Q: What chemical problem does this site on the Meloidogyne enterolobii glucuronosyltransferase pose?

A: It combines greasy side chains on helices with a strand whose backbone offers hydrogen bonds, and charged groups lie nearby. A binder has to cover the nonpolar surface while satisfying the polar groups it buries. All structures and binding effects here come from computed models and their evaluation, not from measurement.

Q: The target sequence is: MIEHFSVDPNTKFFISHCGQNSLTEAIYAGVPLICIPNMVDQFLNASLVEHLGIGIYVSLVWRDNENKAHRNPNFEVEFINAVAEMFKEGNRYQQAITELRDKILSNYNNGFTAKNVFLQTIKSVVGV

The starting 64-residue minibinder is: MRRRRRRETREERRERYLEELVDDVVEALRNNGWHVTVDSDGDTIYLYRKSRKAPAVLPVYLSL

The two are predicted to dock like this:
């Protein structure tokens, strides 16, 4: 339930592999994400986060066509740059996820179920 | 002494990946001037800014 989500209100950002549950939690909390995916669905969710502008995709591993994992040697630099972006005042990721949450909450007041509201709101924002 | 061979369960793999993520994130933060603590469940970290002032506690969530 949206009103029972209990993320600490001082939370500045999520750091996550960006599984579906973490993405849902962050959006309802209005907290932007740094996504560090490791598995197939997580890569898709991280790309969605980047496309929506609600977070930053940071690569720790990538997988070749034989599904072997390769570590990004630049992870630390890229991750710390993402952290710096998240602490900037008025950062666009915070603005974007606040707007998305507000749209979801607005649609909830029209009698849709929370799950349907979440998915339909996301689809309308990305235009699919 | 008997060694028992078994496959890693899906839950065990998820926990290993979370632990690996936590290790990499905490190392990067500490190398770059953050004081970091991780809660007892390992899925929340708290950042303290290195400063001459009392640092703000900045919860950051880690999850799969």
């Amino acid at each position: 339930m949206i009103e029972h989500f209990s993320v600490d209100p001082n939370t500045k950002f999520f750091i996550s592999h960006c599984g579906q549950n973490s993405l849902t939690e962050a959006i309802y909390a209005g907290v932007p994400l740094i996504c560090i995916p490791n598995m197939v669905d997580q890569f898709l969710n991280a790309s969605l986060v980047e496309h929506l502008g609600i977070g930053i995709y940071v690569s720790l591993v990538w997988r070749d066509n034989e599904n072997k994992a390769h570590r990004n040697p630049n992870f630390e630099v890229e991750f710390i740059n993402a952290v710096a972006e998240m602490f900037k005042e008025g950062n666009r990721y915070q603005q974007a996820i606040t707007e998305l949450r507000d749209k979801i909450l607005s649609n909830y007041n029209n009698g849709f179920t929370a799950k349907n509201v979440f998915l339909q709101t996301i689809k309308s924002v990305v235009g699919v | 002494m008997r060694r028992r061979r078994r496959r890693e369960t899906r839950e065990e793999r998820r926990e290993r990946y979370l632990e690996e993520l936590v290790d990499d994130v905490v190392e990067a933060l500490r190398n770059n001037g953050w004081h970091v603590t991780v809660d007892s469940d390992g899925d929340t970290i708290y950042l303290y800014r290195k400063s001459r002032k009392a640092p703000a506690v900045l919860p950051v969530y880690l999850s799969l």

How do they meet?

A: The binder's first helix lies against target residues including I15, F79 and V83, while its third strand pairs with the target backbone at K12 and I15. This design is the initial reference, and each trial modifies the reference of the moment.

Q: What does A28F+L47F do?

A: Predicted affinity is far lower. In the reference, helix residue A28 rests against target E76 and F79, and L47, on the second strand, meets target F87. The variant cannot be placed reliably. Two aromatic rings may be too bulky, though neither can be blamed alone.

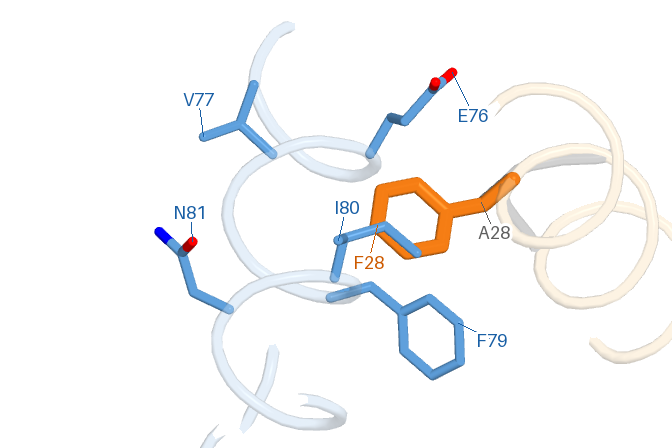
A28F near target E76, F79 and I80, with the old side chain gray, the new one orange and target residues blue. Each close-up shows one of several predicted models, with close polar atoms joined by dashes; the description keeps to bonds found in a majority of the models.

Q: And A28L alone?

A: It underperforms badly in silico, again without a dependable binding mode. Alanine fits beside target E76 and F79, and this arrangement perhaps leaves too little room for leucine.

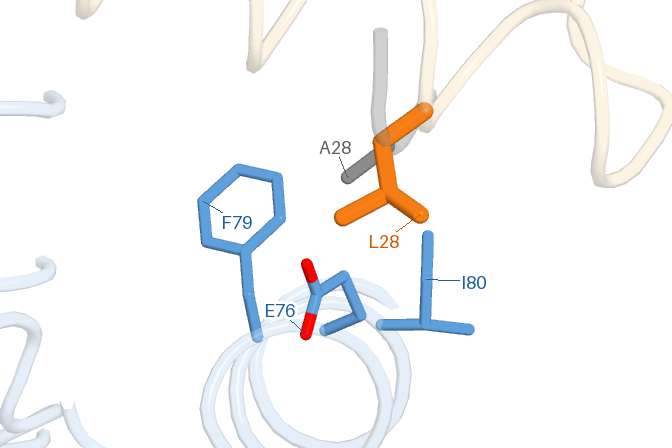
A28L with target E76, F79 and I80.

Q: What about V25M, in the same helix?

A: It is predicted to boost binding and becomes the reference. Valine touches target I15 and F79; methionine keeps both and also reaches F75. Its longer, flexible chain plausibly fills this nonpolar patch better. The binder resettles, and its L21 leaves target H17 and I36 for F75.

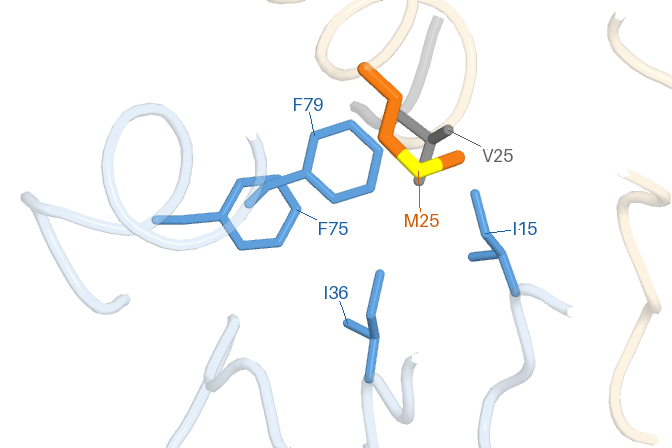
V25M among target I15, I36, F75 and F79.

Q: How does L18F+L29D fare?

A: Predicted affinity is much lower, and no trustworthy complex emerges. In the helix, L18 only grazes target H17, whereas L29 nestles against target F79, I80 and V83. Burying a carboxylate there is the likelier problem, although the substitutions are not separated.

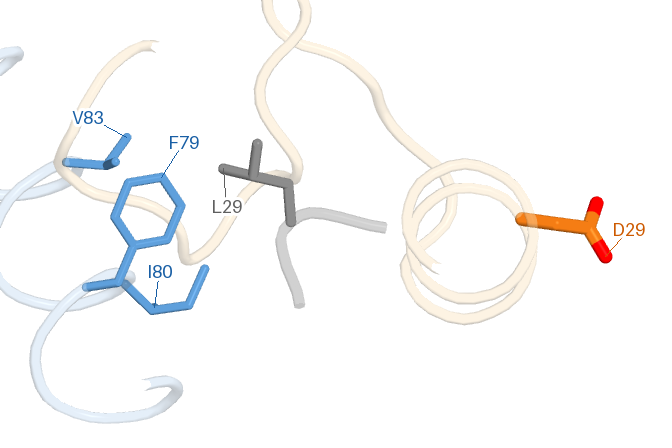
L29D with target F79, I80 and V83.

Q: And L21V+L29I?

A: The pair is predicted to diminish binding sharply, leaving the binder's placement uncertain. L21 normally meets target L60 and F75, and L29 covers the patch around target V83. Both replacements remain nonpolar, but they branch close to the backbone, which may alter the fit and suits a helix less well.

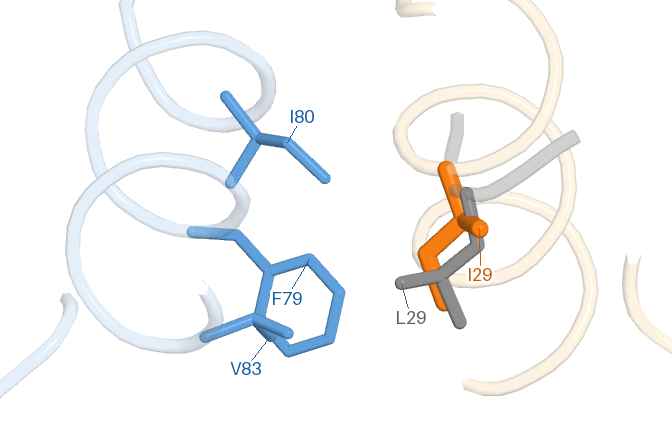
L29I with target F79, I80 and V83.

Q: What happens with Y61K, on the third strand?

A: Predicted affinity is about the same, so the reference stays. Lysine retains tyrosine's contact with target F14 and the backbone hydrogen bond to target I15, and adds a salt bridge to target E25. An exposed ion pair competes with water, which may be why it brings no net gain.

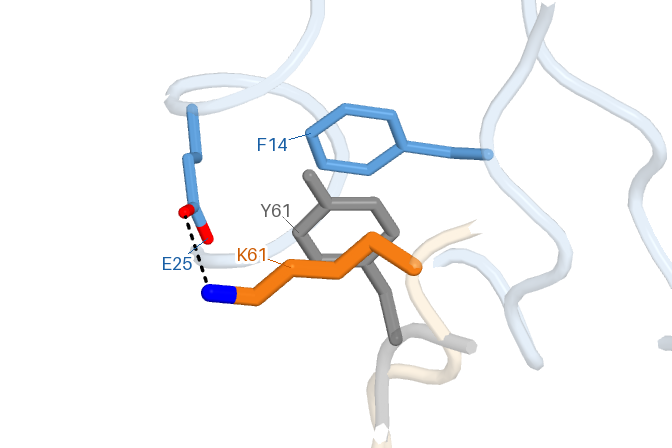
Y61K with target F14 and E25.

Q: What does A28L do with M25 present?

A: It underperforms by a wide margin in silico. Leucine touches target E76 and I80, just as alanine does, but the binder moves. Its D24 loses a salt bridge to target R71, and its M25 parts from target F75. The extra bulk seems to displace the helix.

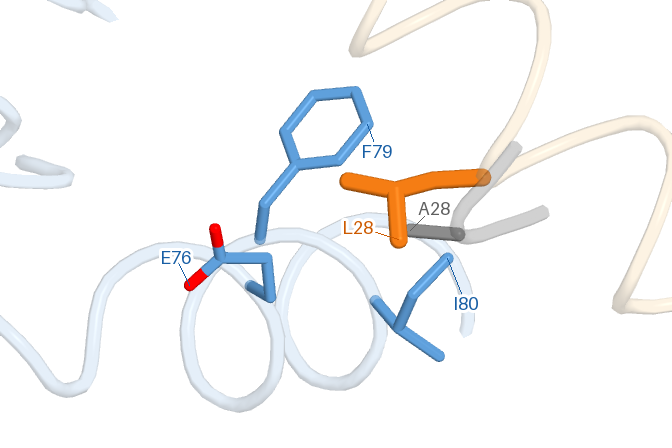
A28L beside target E76, F79 and I80.

Q: And L58I, on the third strand?

A: This variant outperforms the reference in silico and replaces it. Leucine lies against target F13 and I15, while isoleucine, in a repositioned binder, meets target K12 and F87. Binder P59 gains a backbone hydrogen bond to target K12. Isoleucine generally favors strands, which may help this one pair with the target.

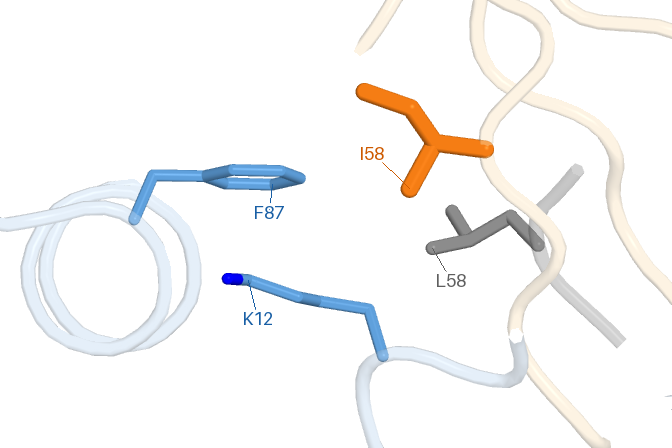
L58I with target K12 and F87.

Q: What comes of A28L+P59R?

A: Predicted affinity is lower. Position 28 keeps target E76 but loses I80, and binder M25 again loses target F75. On the strand, proline's backbone bond to target K12 gives way to arginine's bonds with target F13 and I15. The pairing evidently slides, but the loss cannot be assigned to either substitution.

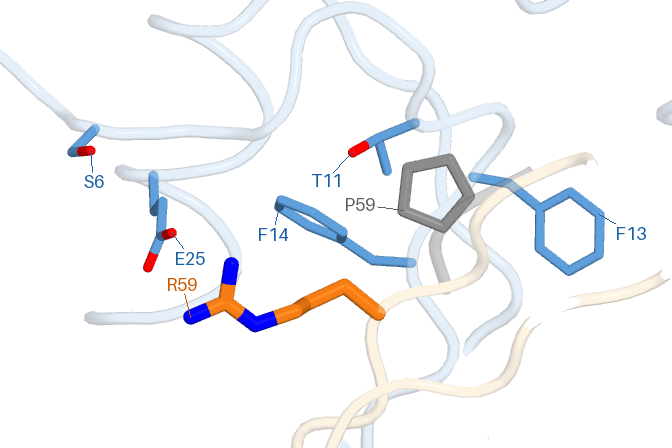
P59R with target T11, F13, F14 and E25.

Q: How about M25F+A28L?

A: Together they are predicted to diminish binding greatly. F25 adds target I36 to methionine's partners, and L28 adds target F79 to alanine's. Yet the binder shifts, separating its Y17, L21 and L29 from target L60, F75 and I80, respectively. Enlarging side chains can apparently cost their neighbors more than it gains.

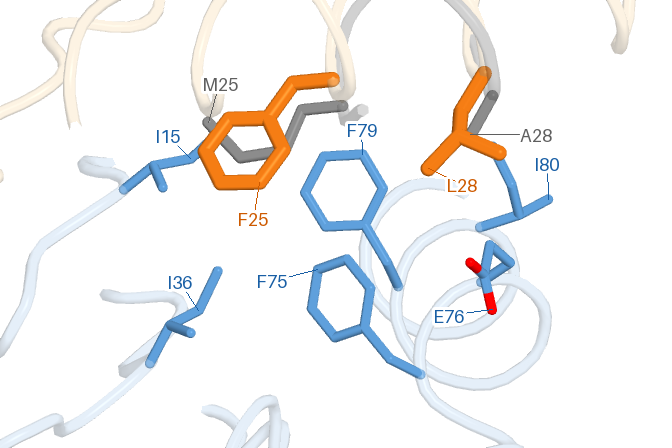
M25F+A28L among target I15, I36, F75, E76, F79 and I80.

Q: What does V60L+L64K do?

A: Predicted affinity is higher, and both substitutions enter the reference. Strand position 60 goes from touching target F13 and I15 to I15 alone. At the tail, leucine lies along target I15, S16 and H17, whereas lysine merely brushes target Q42. The binder settles differently, with its A56 against target F87 and its V57 backbone bonded to target N10. The gain may come from this new strand alignment.

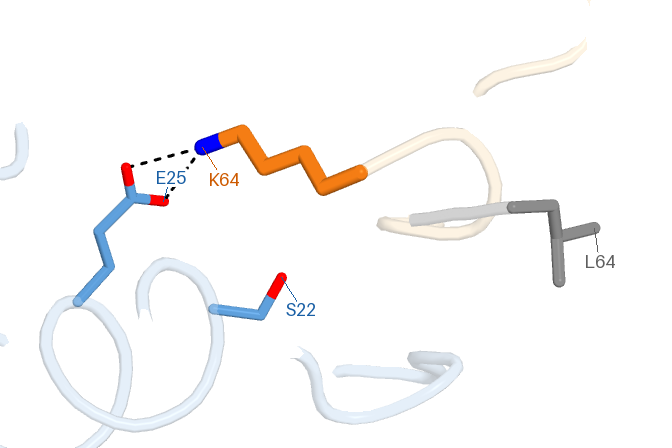
L64K with target S22 and E25.

Q: And S63L, in the tail?

A: Predicted affinity is essentially unchanged, so it is not kept. Serine has no consistent partner, while leucine lies along target I15, S16 and H17 and bonds to the I15 backbone. However, binder P59 and Y61 lose their backbone bonds to that residue, suggesting an even trade.

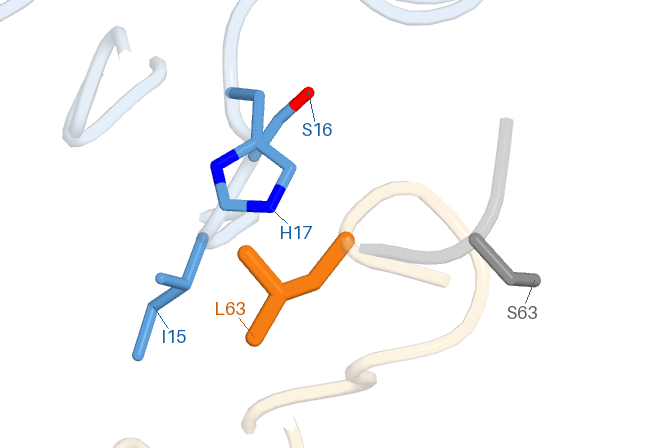
S63L with target I15, S16 and H17.

Q: What about the reversal L60V?

A: It is predicted to diminish binding. Leucine sits against target I15, which the shorter valine scarcely reaches. Since K64 is still present, this isolates a benefit of leucine at binder position 60, probably from better nonpolar contact.

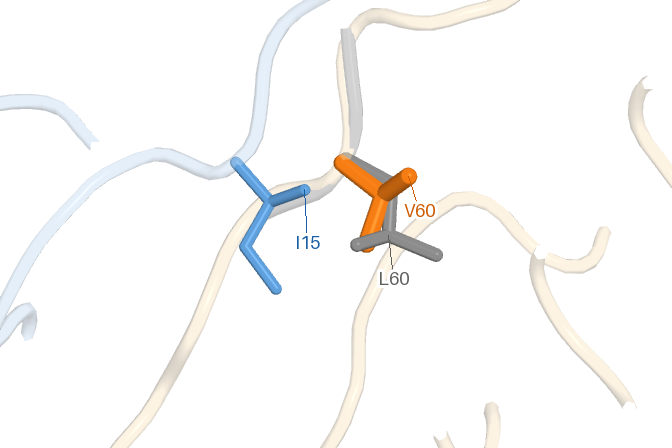
L60V beside target I15.

Q: How does A28L behave in this reference?

A: It performs about equally in silico and is not adopted. Leucine adds target F79 to alanine's contacts with E76 and I80, while binder M25 loses target F75 and binder L29 loses target I80. The cost of bulk here seems to depend on the rest of the interface, though the contacts do not show why this design tolerates it.

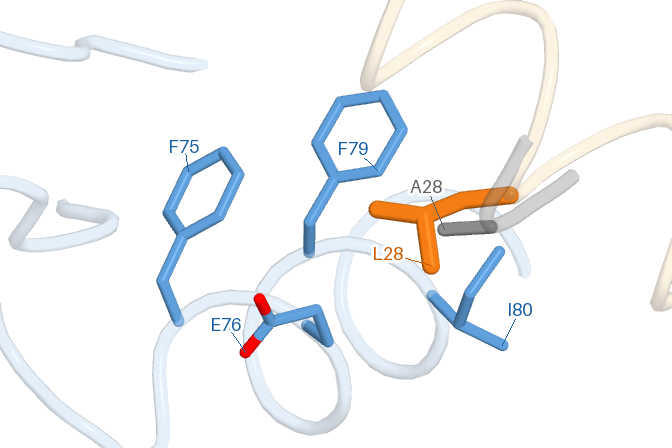
A28L with target F75, E76, F79 and I80.

Q: And P59A?

A: The variant underperforms in silico. Alanine keeps proline's contact with target F14 and backbone bond to I15, loses target T11, and bonds to the target F13 backbone. On either side, binder V57 and Y61 lose backbone bonds to target N10 and H17. Replacing the ring with so small a side chain may loosen the pairing.

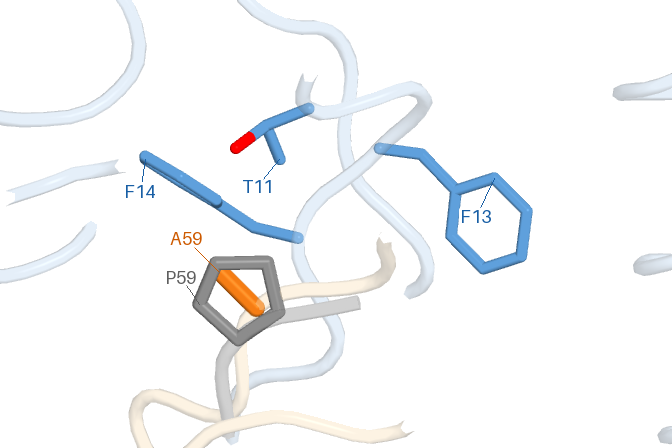
P59A with target T11, F13 and F14.

Q: What does K64T change?

A: Predicted affinity stays level, and the reference keeps lysine. Marginal contact with target Q42 becomes marginal contact with target G19, so the positive charge at this tip appears dispensable.

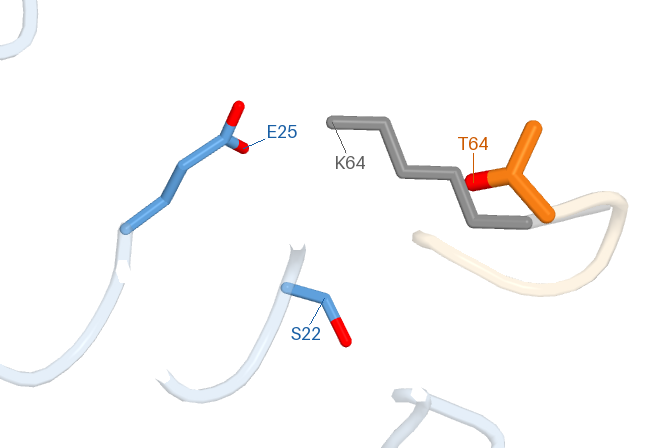
K64T with target S22 and E25.

Q: And L47E?

A: Predicted affinity is drastically lower, with no convincing bound arrangement. Leucine covers target F87, and glutamate would put a charge against that nonpolar ring. It might also disturb the binder's own fold.

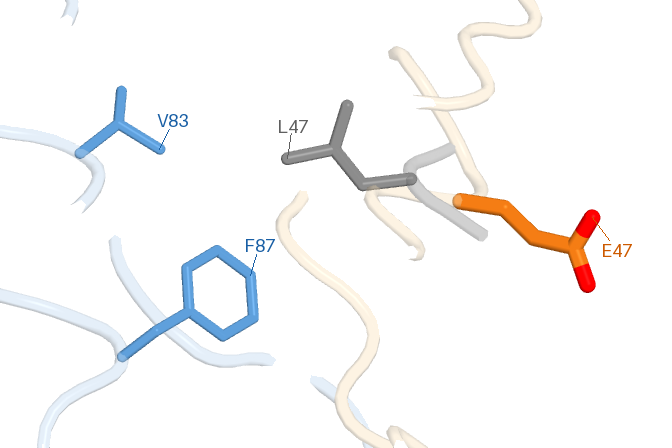
L47E with target V83 and F87.

Q: What about L47V+P59R?

A: It roughly matches the reference in silico and is not carried forward. Valine preserves leucine's contact with target F87. Arginine, like proline, touches target F14 and bonds to the I15 backbone, and it adds a backbone bond to target F13. Binder Y61 loses its bond to target H17, while binder R52 gains a salt bridge to target E89. Proline is therefore replaceable in this combination, perhaps through offsetting effects.

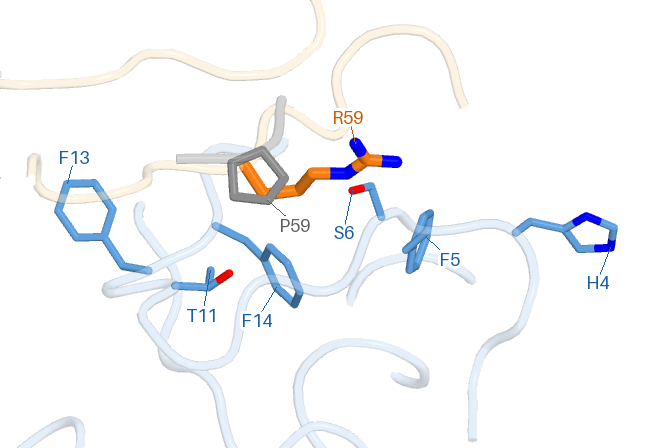
P59R with target T11, F13 and F14.

Q: And S63L+K64L?

A: Binding is predicted to be much the same, and the reference stands. Unlike serine, L63 lies along target I15, S16 and H17, but L64 gives up lysine's faint contact with target Q42 and finds no lasting partner. Binder P59 and Y61 again lose their backbone bonds to target I15, so the tail seems to compete with the strand.

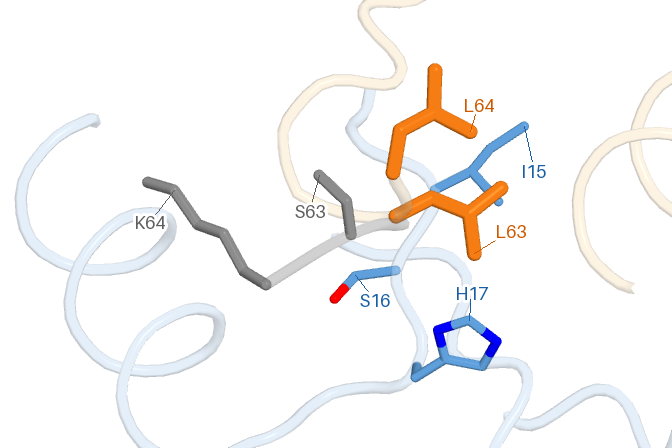
S63L+K64L with target I15, S16 and H17.

Q: Which design is best overall?

A: The one carrying V25M+L58I+V60L+L64K. Its predicted affinity is far higher than the starting design's, and its interface is modelled with confidence. Its sequence is: MRRRRRRETREERRERYLEELVDDMVEALRNNGWHVTVDSDGDTIYLYRKSRKAPAVIPLYLSK

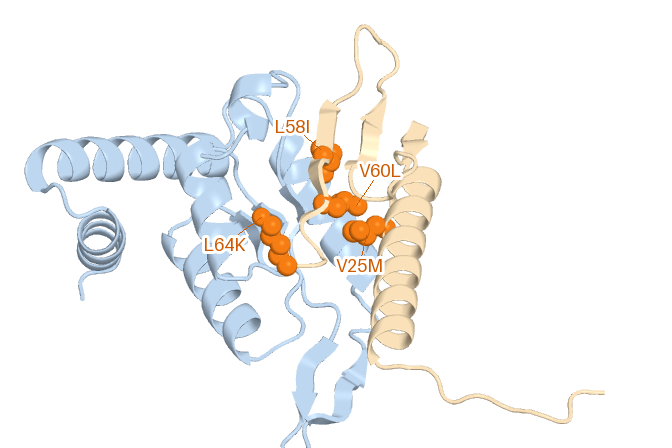
The final complex, with the target pale blue, the binder pale orange and side chains that differ from the start as orange spheres.

Q: What does this target want from a binder?

A: The predictions favor a closely fitted nonpolar helix face beside a paired strand. On the helix, that means flexible methionine at 25 for target I15, F75 and F79, flanked by leucine at 21 and 29, although those two are varied only in pairs of substitutions. Small alanine is safest at 28, where leucine is at best neutral. Binder D24 supplies a salt bridge to target R71, and position 47 calls for a modest nonpolar side chain against target F87.

On the strand, the predictions favor isoleucine at 58, proline over alanine at 59, and leucine at 60 to reach target I15. Backbone hydrogen bonds from binder V57, P59 and Y61 align this edge with the target. Tail positions 63 and 64 appear permissive.

The things to avoid are acidic residues on the nonpolar patches, extra bulk in the middle of the helix, and new contacts that displace existing ones.